A valine sits on a strand of the target with its backbone free to pair with a neighbouring chain. The target is the C-terminal domain of a glycosyltransferase family 28 protein from Bacillota, and the binder is a 76-residue minibinder. Every structure and binding effect here is predicted by computer, not measured at the bench.

Target sequence: MIFVTVGTHEQQFNRLIKEVDRLKGEGFIQDEVFIQTGYSSYIPQYCEWEKIISYEKMNKLIEGSDVIITHGGPATFMGVFAKGKTPIVVPRQKNLESM

Starting binder: PPARAIYFRLRGGRRVFFIDFDEDDDDDEEVELAARALLTAIRLARLAQRGDERRVERLAPRFARLQRALRRRRRQ

The two are predicted to dock like this:
Amino acid sequence: MIFVTVGTHEQQFNRLIKEVDRLKGEGFIQDEVFIQTGYSSYIPQYCEWEKIISYEKMNKLIEGSDVIITHGGPATFMGVFAKGKTPIVVPRQKNLESM
Amino acid sequence: PPARAIYFRLRGGRRVFFIDFDEDDDDDEEVELAARALLTAIRLARLAQRGDERRVERLAPRFARLQRALRRRRRQ
Repeated sequence: MIFVTVGTHEQQFNRLIKEVDRLKGEGFIQDEVFIQTGYSSYIPQYCEWEKIISYEKMNKLIEGSDVIITHGGPATFMGVFAKGKTPIVVPRQKNLESM
Repeated sequence: PPARAIYFRLRGGRRVFFIDFDEDDDDDEEVELAARALLTAIRLARLAQRGDERRVERLAPRFARLQRALRRRRRQ
């Protein structure tokens, strides 16, 4: 299972959500996929999704997934590392440029 | 800086795989590069979690090339 989260920040991150959804729909991803879409406007067509999830549900998704894709929020990182897993990070451009 | 530098060094530690692409890129080549990077990173994360370091090392150069290509397009 693959868990994807873009967090709950007001900024859109539709590109990540669209890419994952497209890869699922085209058969390149055969796993079950759950996406936390946050405030992003794109609605997945081929993946399970919710806008906002509880901390308890997030922990269960991280525990039950062998792949976690995240925008890099600290709470998500702490949860992924605490469960001994290797996250894939797709940071927003402004976060990379704010050095 | 990205979280990779914050948490893990190899040798019994966890890895973090980064993919650089942004919201504004719409051309078909950028979409294809991002797709390849995502699929490659998924494979790398699974291999790393299983401790298959040989396959991680074999696949990592492809991932690095994909990241470099994405960064170049992003700068344009």

That valine is the target's V89. The binder's F17 and I19 hydrogen-bond to it, backbone to backbone, while the binder's second helix lies across the target's L23, F28, V67 and I88. Each round makes swaps in the best binder so far, the working design, and is judged against it.

## Round 1: Both ends of the interface

Do Y7->I, R14->S, D22->H and R46->K help or hurt? Neither, the prediction says. The binder's K46 keeps arginine's salt bridge to the target's D31 but loses the one to D66, and S14 still touches the target's F81. H22 adds a backbone hydrogen bond to the target's R15, while I7, like the tyrosine, makes no steady contact.

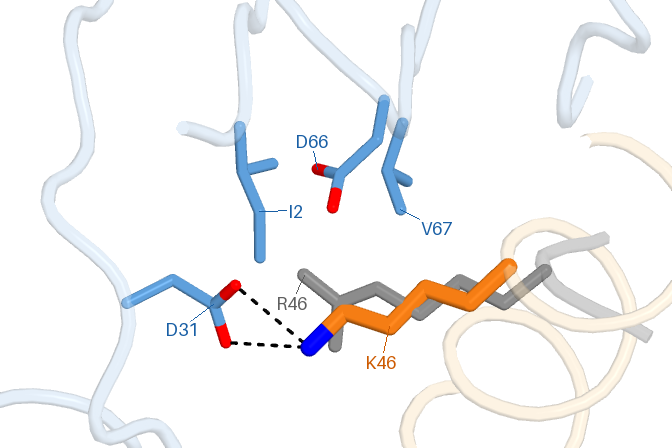
R46->K beside the target's D31 and D66, with the old side chain gray, the new one orange and target residues blue. Only one of the repeated predictions is pictured each time, with dashes for its possible hydrogen bonds; only those that persist from model to model count as bonds in the text.

## Round 2: Along the second helix

Would I regret ordering V31->L, L38->I and L39->M? Not really; predicted binding is unchanged. The binder's L31 reaches the target's R15 and E19, I38 adds E19 to its contact with L23, and M39 adds I29 to L23 and F28. This surface seems to accept various greasy side chains without rewarding the extra contact.

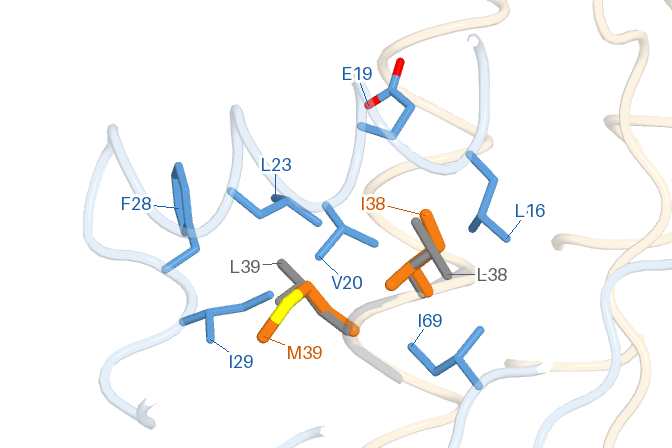
L38->I and L39->M near the target's E19, L23, F28 and I29.

## Round 3: Beside the strand

Should a variant with R14->Q and I19->V bind worse than the working design? No, it should bind about the same. The smaller V19 loses the target's I88 and V90 but keeps its backbone bond to V89. The binder's Q14 stays against the target's F81 and hydrogen-bonds to its backbone.

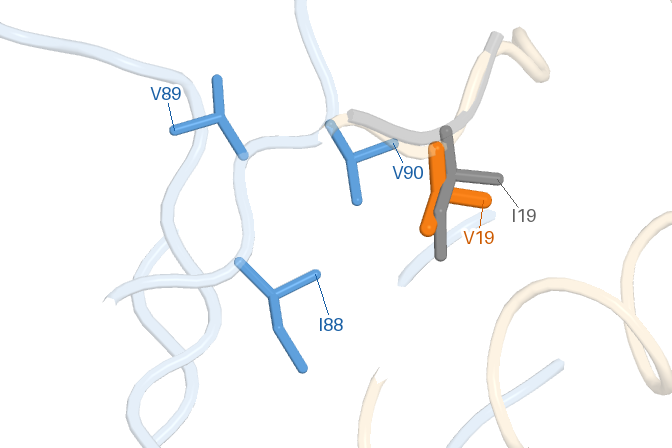
I19->V beside the target's I88, V89 and V90.

## Round 4: Loops and helix

If I introduce R11->F, D22->R, D25->P and A35->R, does binding go down? No, it is predicted to go up, and this becomes the working design. Where arginine made no steady contact, the binder's F11 meets the target's F77, M78 and F81, a greasy patch suited to an aromatic ring. R35 forms salt bridges with the target's E19 and E26, despite the like charge of the target's R22 nearby. P25 rests on the target's R15, while the binder's R22 only grazes the surface. No single swap can claim the gain.

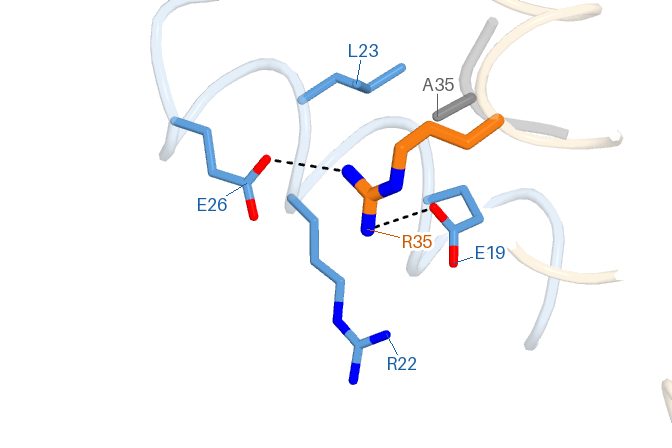
A35->R among the target's E19, R22, L23 and E26.

## Round 5: Near the glutamates

Would R14->Q, R35->S, F63->Y and R73->I bind better or worse? Neither; the variant is expected to match the working design. The binder's S35 trades salt bridges for hydrogen bonds to the target's E19 and R22, which suggests arginine is not essential there. Q14 stays on the target's F81, and positions 63 and 73 make no steady contact before or after.

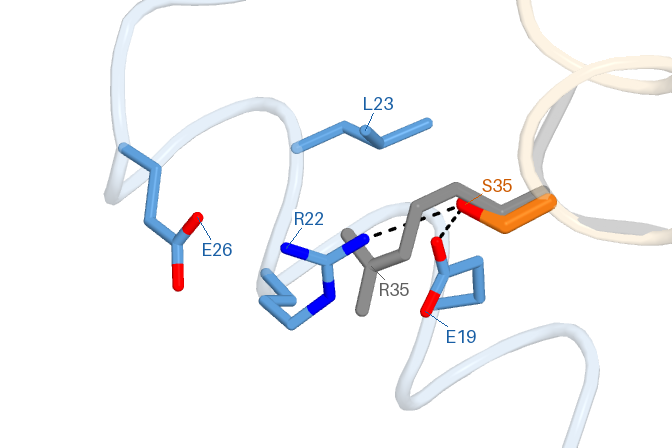
R35->S near the target's E19, R22 and E26.

## Round 6: Shape and charge

What is the impact of A3->M, I19->L and V31->E? Computed binding strength is unaffected. The binder's L19 touches the target's V90 as well as I88, and M3 finds no steady partner. E31 pairs with the target's R22 but sits near the negative E19, so attraction and repulsion may cancel.

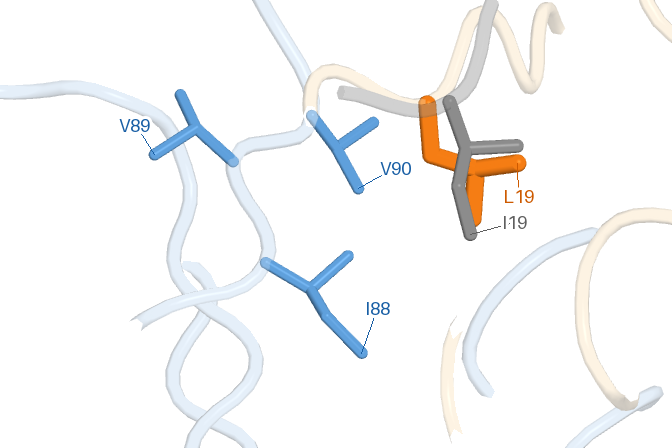
I19->L against the target's I88, V89 and V90.

## Round 7: The helix face

Do V31->A, L38->H, L39->R and I42->A help or hurt? They are predicted to hurt badly, and the binder no longer has a reliable placement. In the working design, L38 and L39 cover the target's L23, L39 also meets F28, and I42 sits among I29, V67 and I69, while V31 hardly makes contact. Putting polar groups on this greasy face while shrinking I42 probably undoes the packing, though the swaps cannot be separated.

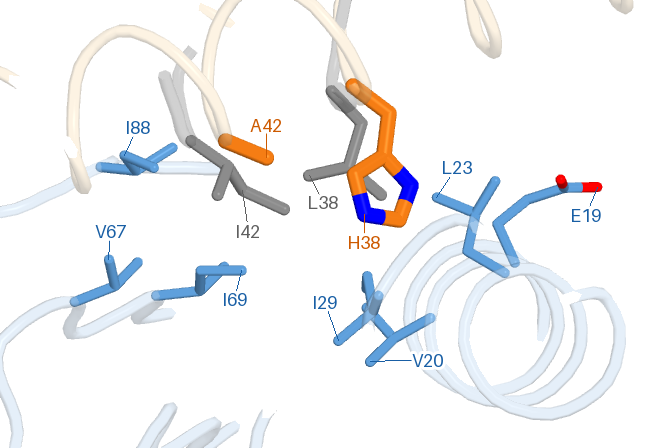
I42->A and L38->H near the target's L23, I29, V67 and I69, with the variant laid onto the earlier design's pose.

## Round 8: First helix and loop

Would I regret ordering F8->E, G12->S and I19->L? No, predicted binding improves, and all three are carried forward. The binder's L19 adds the target's V90, but it did so in round 6 with no overall gain. Positions 8 and 12 have no steady target contact before or after. Elsewhere, the binder's R15, R22 and E23 settle against the target's T86, Q93 and R15 respectively. The contacts leave the cause open.

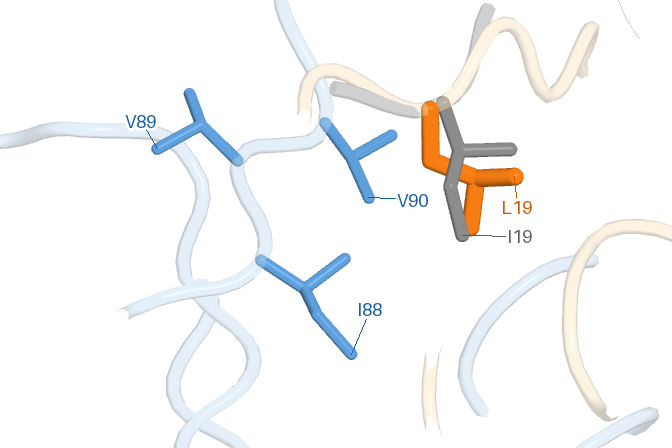
I19->L next to the target's I88, V89 and V90.

## Round 9: Around a threonine

Should a variant with R15->A and F17->V bind worse? Yes, the prediction puts it below the working design. The binder's R15 and F17 both lie against the target's T86. A15 only brushes it, and V17 touches I88 instead, though its backbone bonds to P87 and V89 survive. Uncovering T86 is a plausible cost.

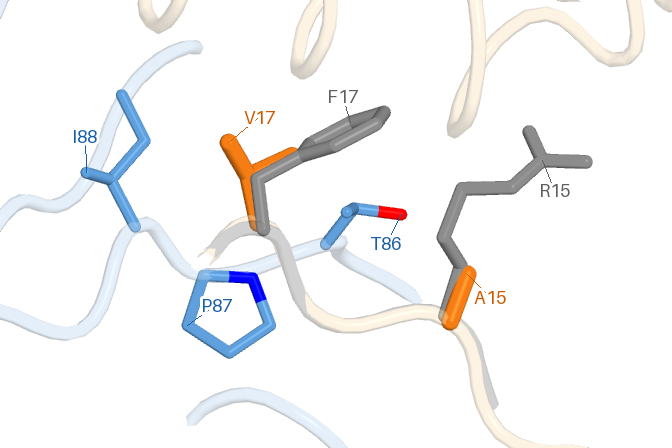
F17->V and R15->A beside the target's T86, P87 and I88.

## Round 10: Two helices

If I introduce A3->M and Q49->N, does binding go down? No, modelled binding goes up, and both swaps join the working design. The binder's Q49 had been resting on the target's K85. The shorter N49 keeps that contact and hydrogen-bonds to the backbone of D66 and T86, as glutamine did in the starting design. Asparagine may simply hold its amide better here. M3 now touches the target's N95, so the credit could be shared.

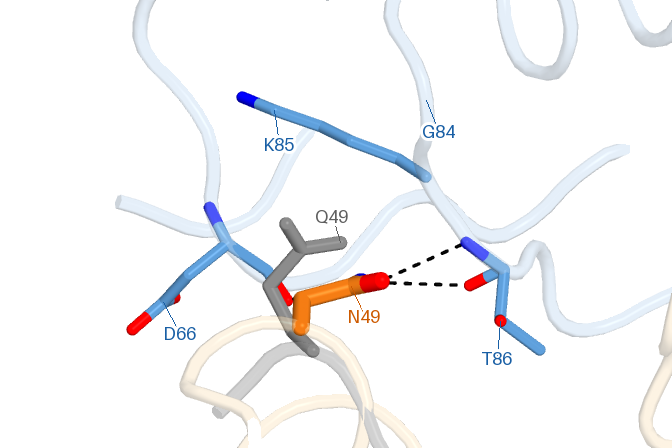
Q49->N among the target's D66, K85 and T86.

## Round 11: The periphery

Would P1->S, V31->E and A34->G bind better or worse? Neither; about the same is expected. The binder's E31 gains a backbone hydrogen bond to the target's R15 but again lies near E19. Position 34 only skims the target's R15 with either residue, and position 1 stays out of steady contact.

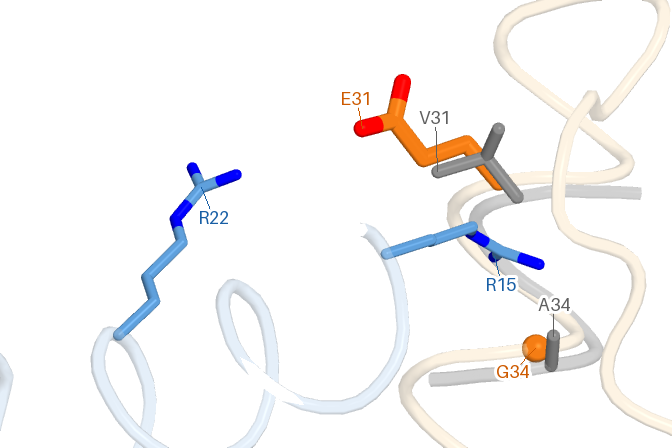
V31->E and A34->G near the target's R15 and R22.

## Round 12: A pair of arginines

What is the impact of R14->Q, R15->W and A60->L? Predicted binding holds level. The binder's W15 keeps the target's T86 covered and adds a backbone hydrogen bond to it, while Q14 bonds to the backbone of F81 and K85. The binder's F11 and V16 leave the target's F81 as L10 and S12 arrive, apparently an even trade. Position 60 makes no steady contact.

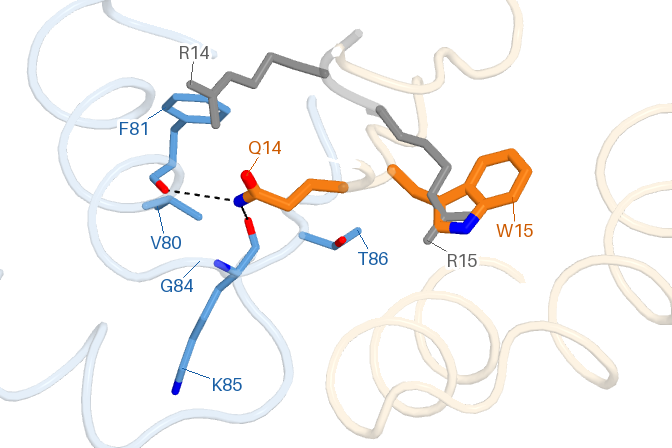
R14->Q and R15->W by the target's F81, K85 and T86, with the old binder laid onto the new pose.

## Round 13: Across the site

Do M3->D, L19->W, R46->N and N49->Q help or hurt? They hurt, and the predicted loss is large. The binder's D3 loses the target's N95, N46 loses the salt bridge to D31, and Q49 lacks asparagine's bonds to the backbone of D66 and T86. W19 still pairs with the target's V89, but its ring touches L16 rather than I88 and may be too bulky. Any of these could contribute.

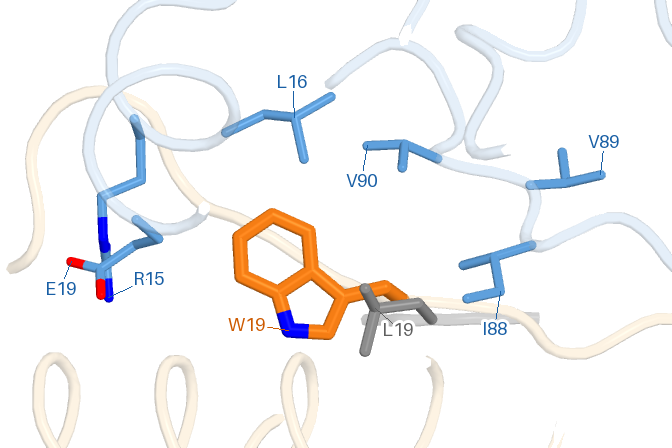
L19->W among the target's L16, I88, V89 and V90.

## Round 14: Exchanging polar and greasy

Would I regret ordering Y7->V, L19->E, L38->N and R46->F? Probably; computed binding gets far worse, and no trustworthy pose emerges. The working design has Y7 on the target's F77 and V89, L19 on I88 and V90, L38 on E19 and L23, and R46 paired with D31. The swaps would likely bury polar groups at 19 and 38 and face an aspartate with an uncharged ring.

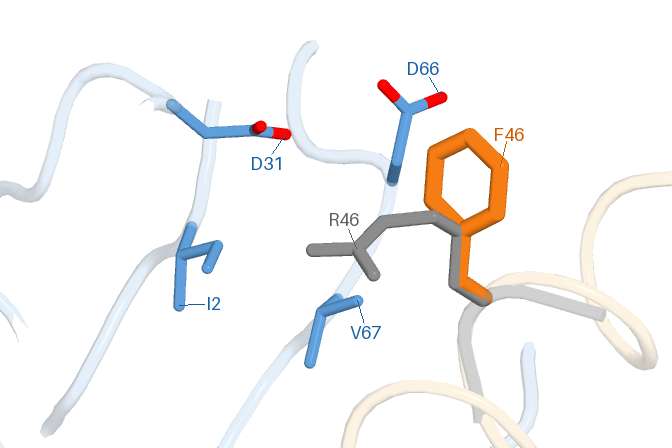
R46->F near the target's D31, D66 and V67.

## Round 15: The aromatic residues

Should a variant with Y7->V, F17->Y, F18->L and L39->Q bind worse? No, it should bind about as well. The binder's Y17 keeps a ring on the target's T86 and adds I88. V7 retains the target's F77 but not V89, L18 retains V89 but not P91, and Q39 still lies on L23 and F28. Y7->V therefore seems unlikely to explain round 14 alone.

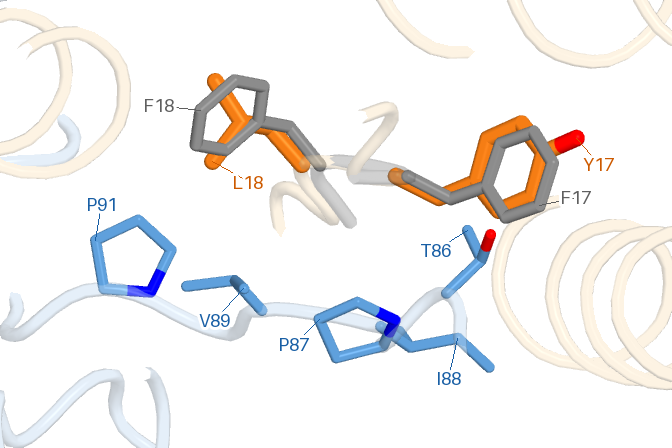
F17->Y and F18->L along the target's T86, I88, V89 and P91.

## Round 16: Loop and tail

If I introduce R14->Q and R75->A, does binding go down? No, it is predicted to hold steady. The binder's Q14 lies against the target's F81 just as arginine does, so positive charge seems unnecessary there. Position 75 makes no steady contact either way.

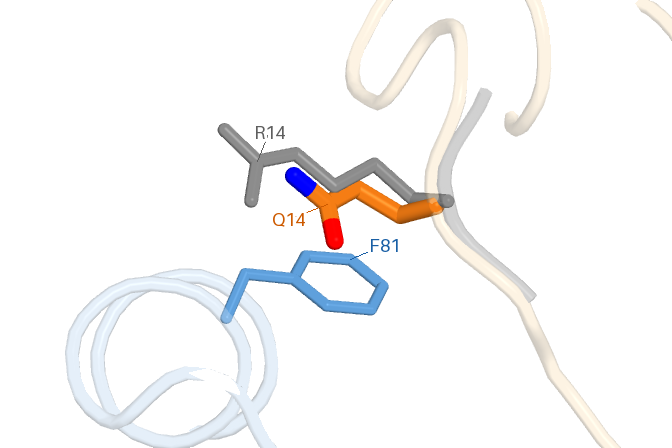
R14->Q beside the target's F81.

## Round 17: Loop and second helix

Would R14->Q, R15->W and A45->G bind better or worse? Neither, by prediction. The binder's Q14 and W15 repeat their hydrogen bonds from round 12. G45 gives up most of alanine's contact with the target's V67 and I88, a loss that is either minor or offset by those bonds.

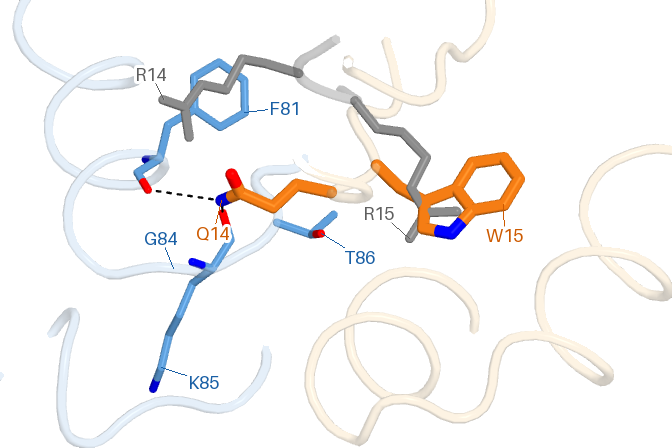
R14->Q and R15->W near the target's F81, K85 and T86, with the old binder laid onto the new pose.

## Round 18: A ring and three other positions

What is the impact of F17->V, R22->M, P25->R and R50->M? Predicted binding strength decreases. The binder's M22 keeps arginine's contacts, but R25 loses the target's R15. M50 loses a salt bridge to the target's D66, which the binder's R46 takes over. V17 again leaves the target's T86. Both variants carrying it fare worse, which points to the missing ring without proving it.

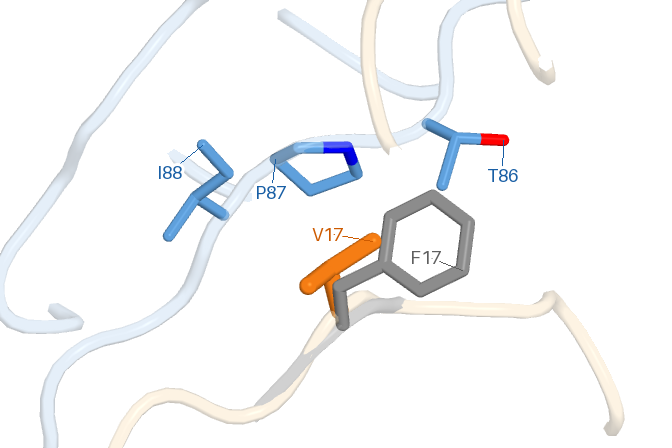
F17->V beside the target's T86, P87 and I88.

## Round 19: Three surface positions

Do R14->Q, V31->E and R68->A help or hurt? The prediction is that they hurt. The binder's Q14 keeps the target's F81, E31 again sits between R22 and E19, and position 68 has no steady contact. The binder's E23 loses its bond to the backbone of the target's L16. That loss and the first two swaps also occur in neutral rounds, so the contacts do not explain the drop.

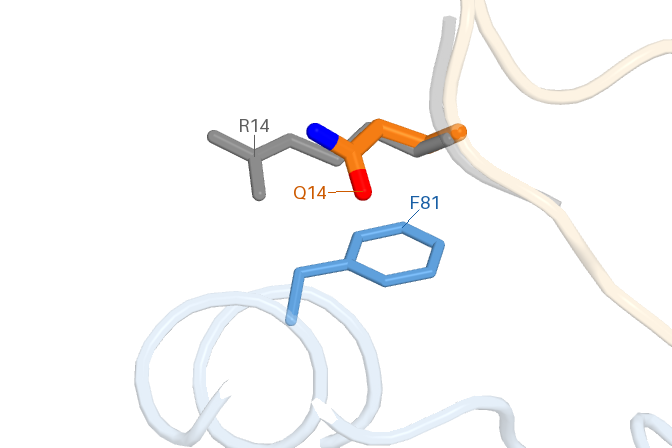
R14->Q against the target's F81.

## What the target wants

The best design is the one from round 10, which has a confidently modelled interface and is predicted to bind far better than the start. It carries A3->M, F8->E, R11->F, G12->S, I19->L, D22->R, D25->P, A35->R and Q49->N.

Final binder: PPMRAIYERLFSGRRVFFLDFREDPDDDEEVELARRALLTAIRLARLANRGDERRVERLAPRFARLQRALRRRRRQ

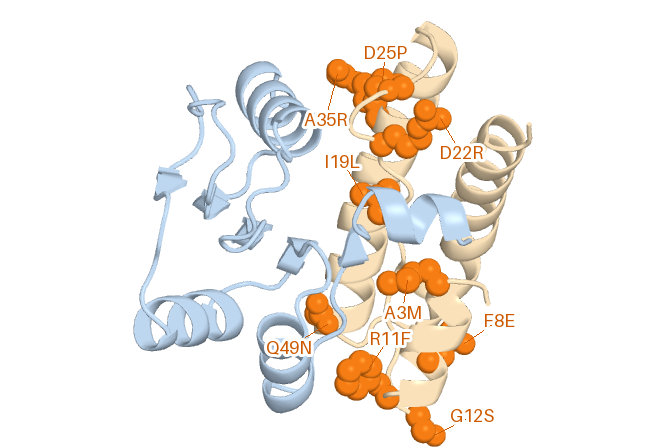
The whole final complex, with the target pale blue, the binder pale orange and side chains that differ from the start as orange spheres.

The predictions favor a binder that pairs its backbone with the target's P87 and V89 and lays greasy side chains on either side. That means an aromatic ring at binder position 17 over the target's T86, and a medium aliphatic residue such as leucine at 19 against I88 and V90. Phenylalanine at 11 suits the target's F77 and F81. On the second helix, hydrophobic residues at 38 and 42 cover the target's L23, I29, V67 and I69, while 39 also accepts methionine or glutamine.

At the rim, the predictions favor a positive residue at binder position 46 facing the target's D31, asparagine at 49 for the backbone of D66 and T86, and a large side chain at 15. Positions 14 and 35 are forgiving. Since the swaps come in groups, the warnings are inferences too: avoid valine at 17, charge or great bulk at 19, polar residues at 38, a small residue at 42, and loss of the charge at 46.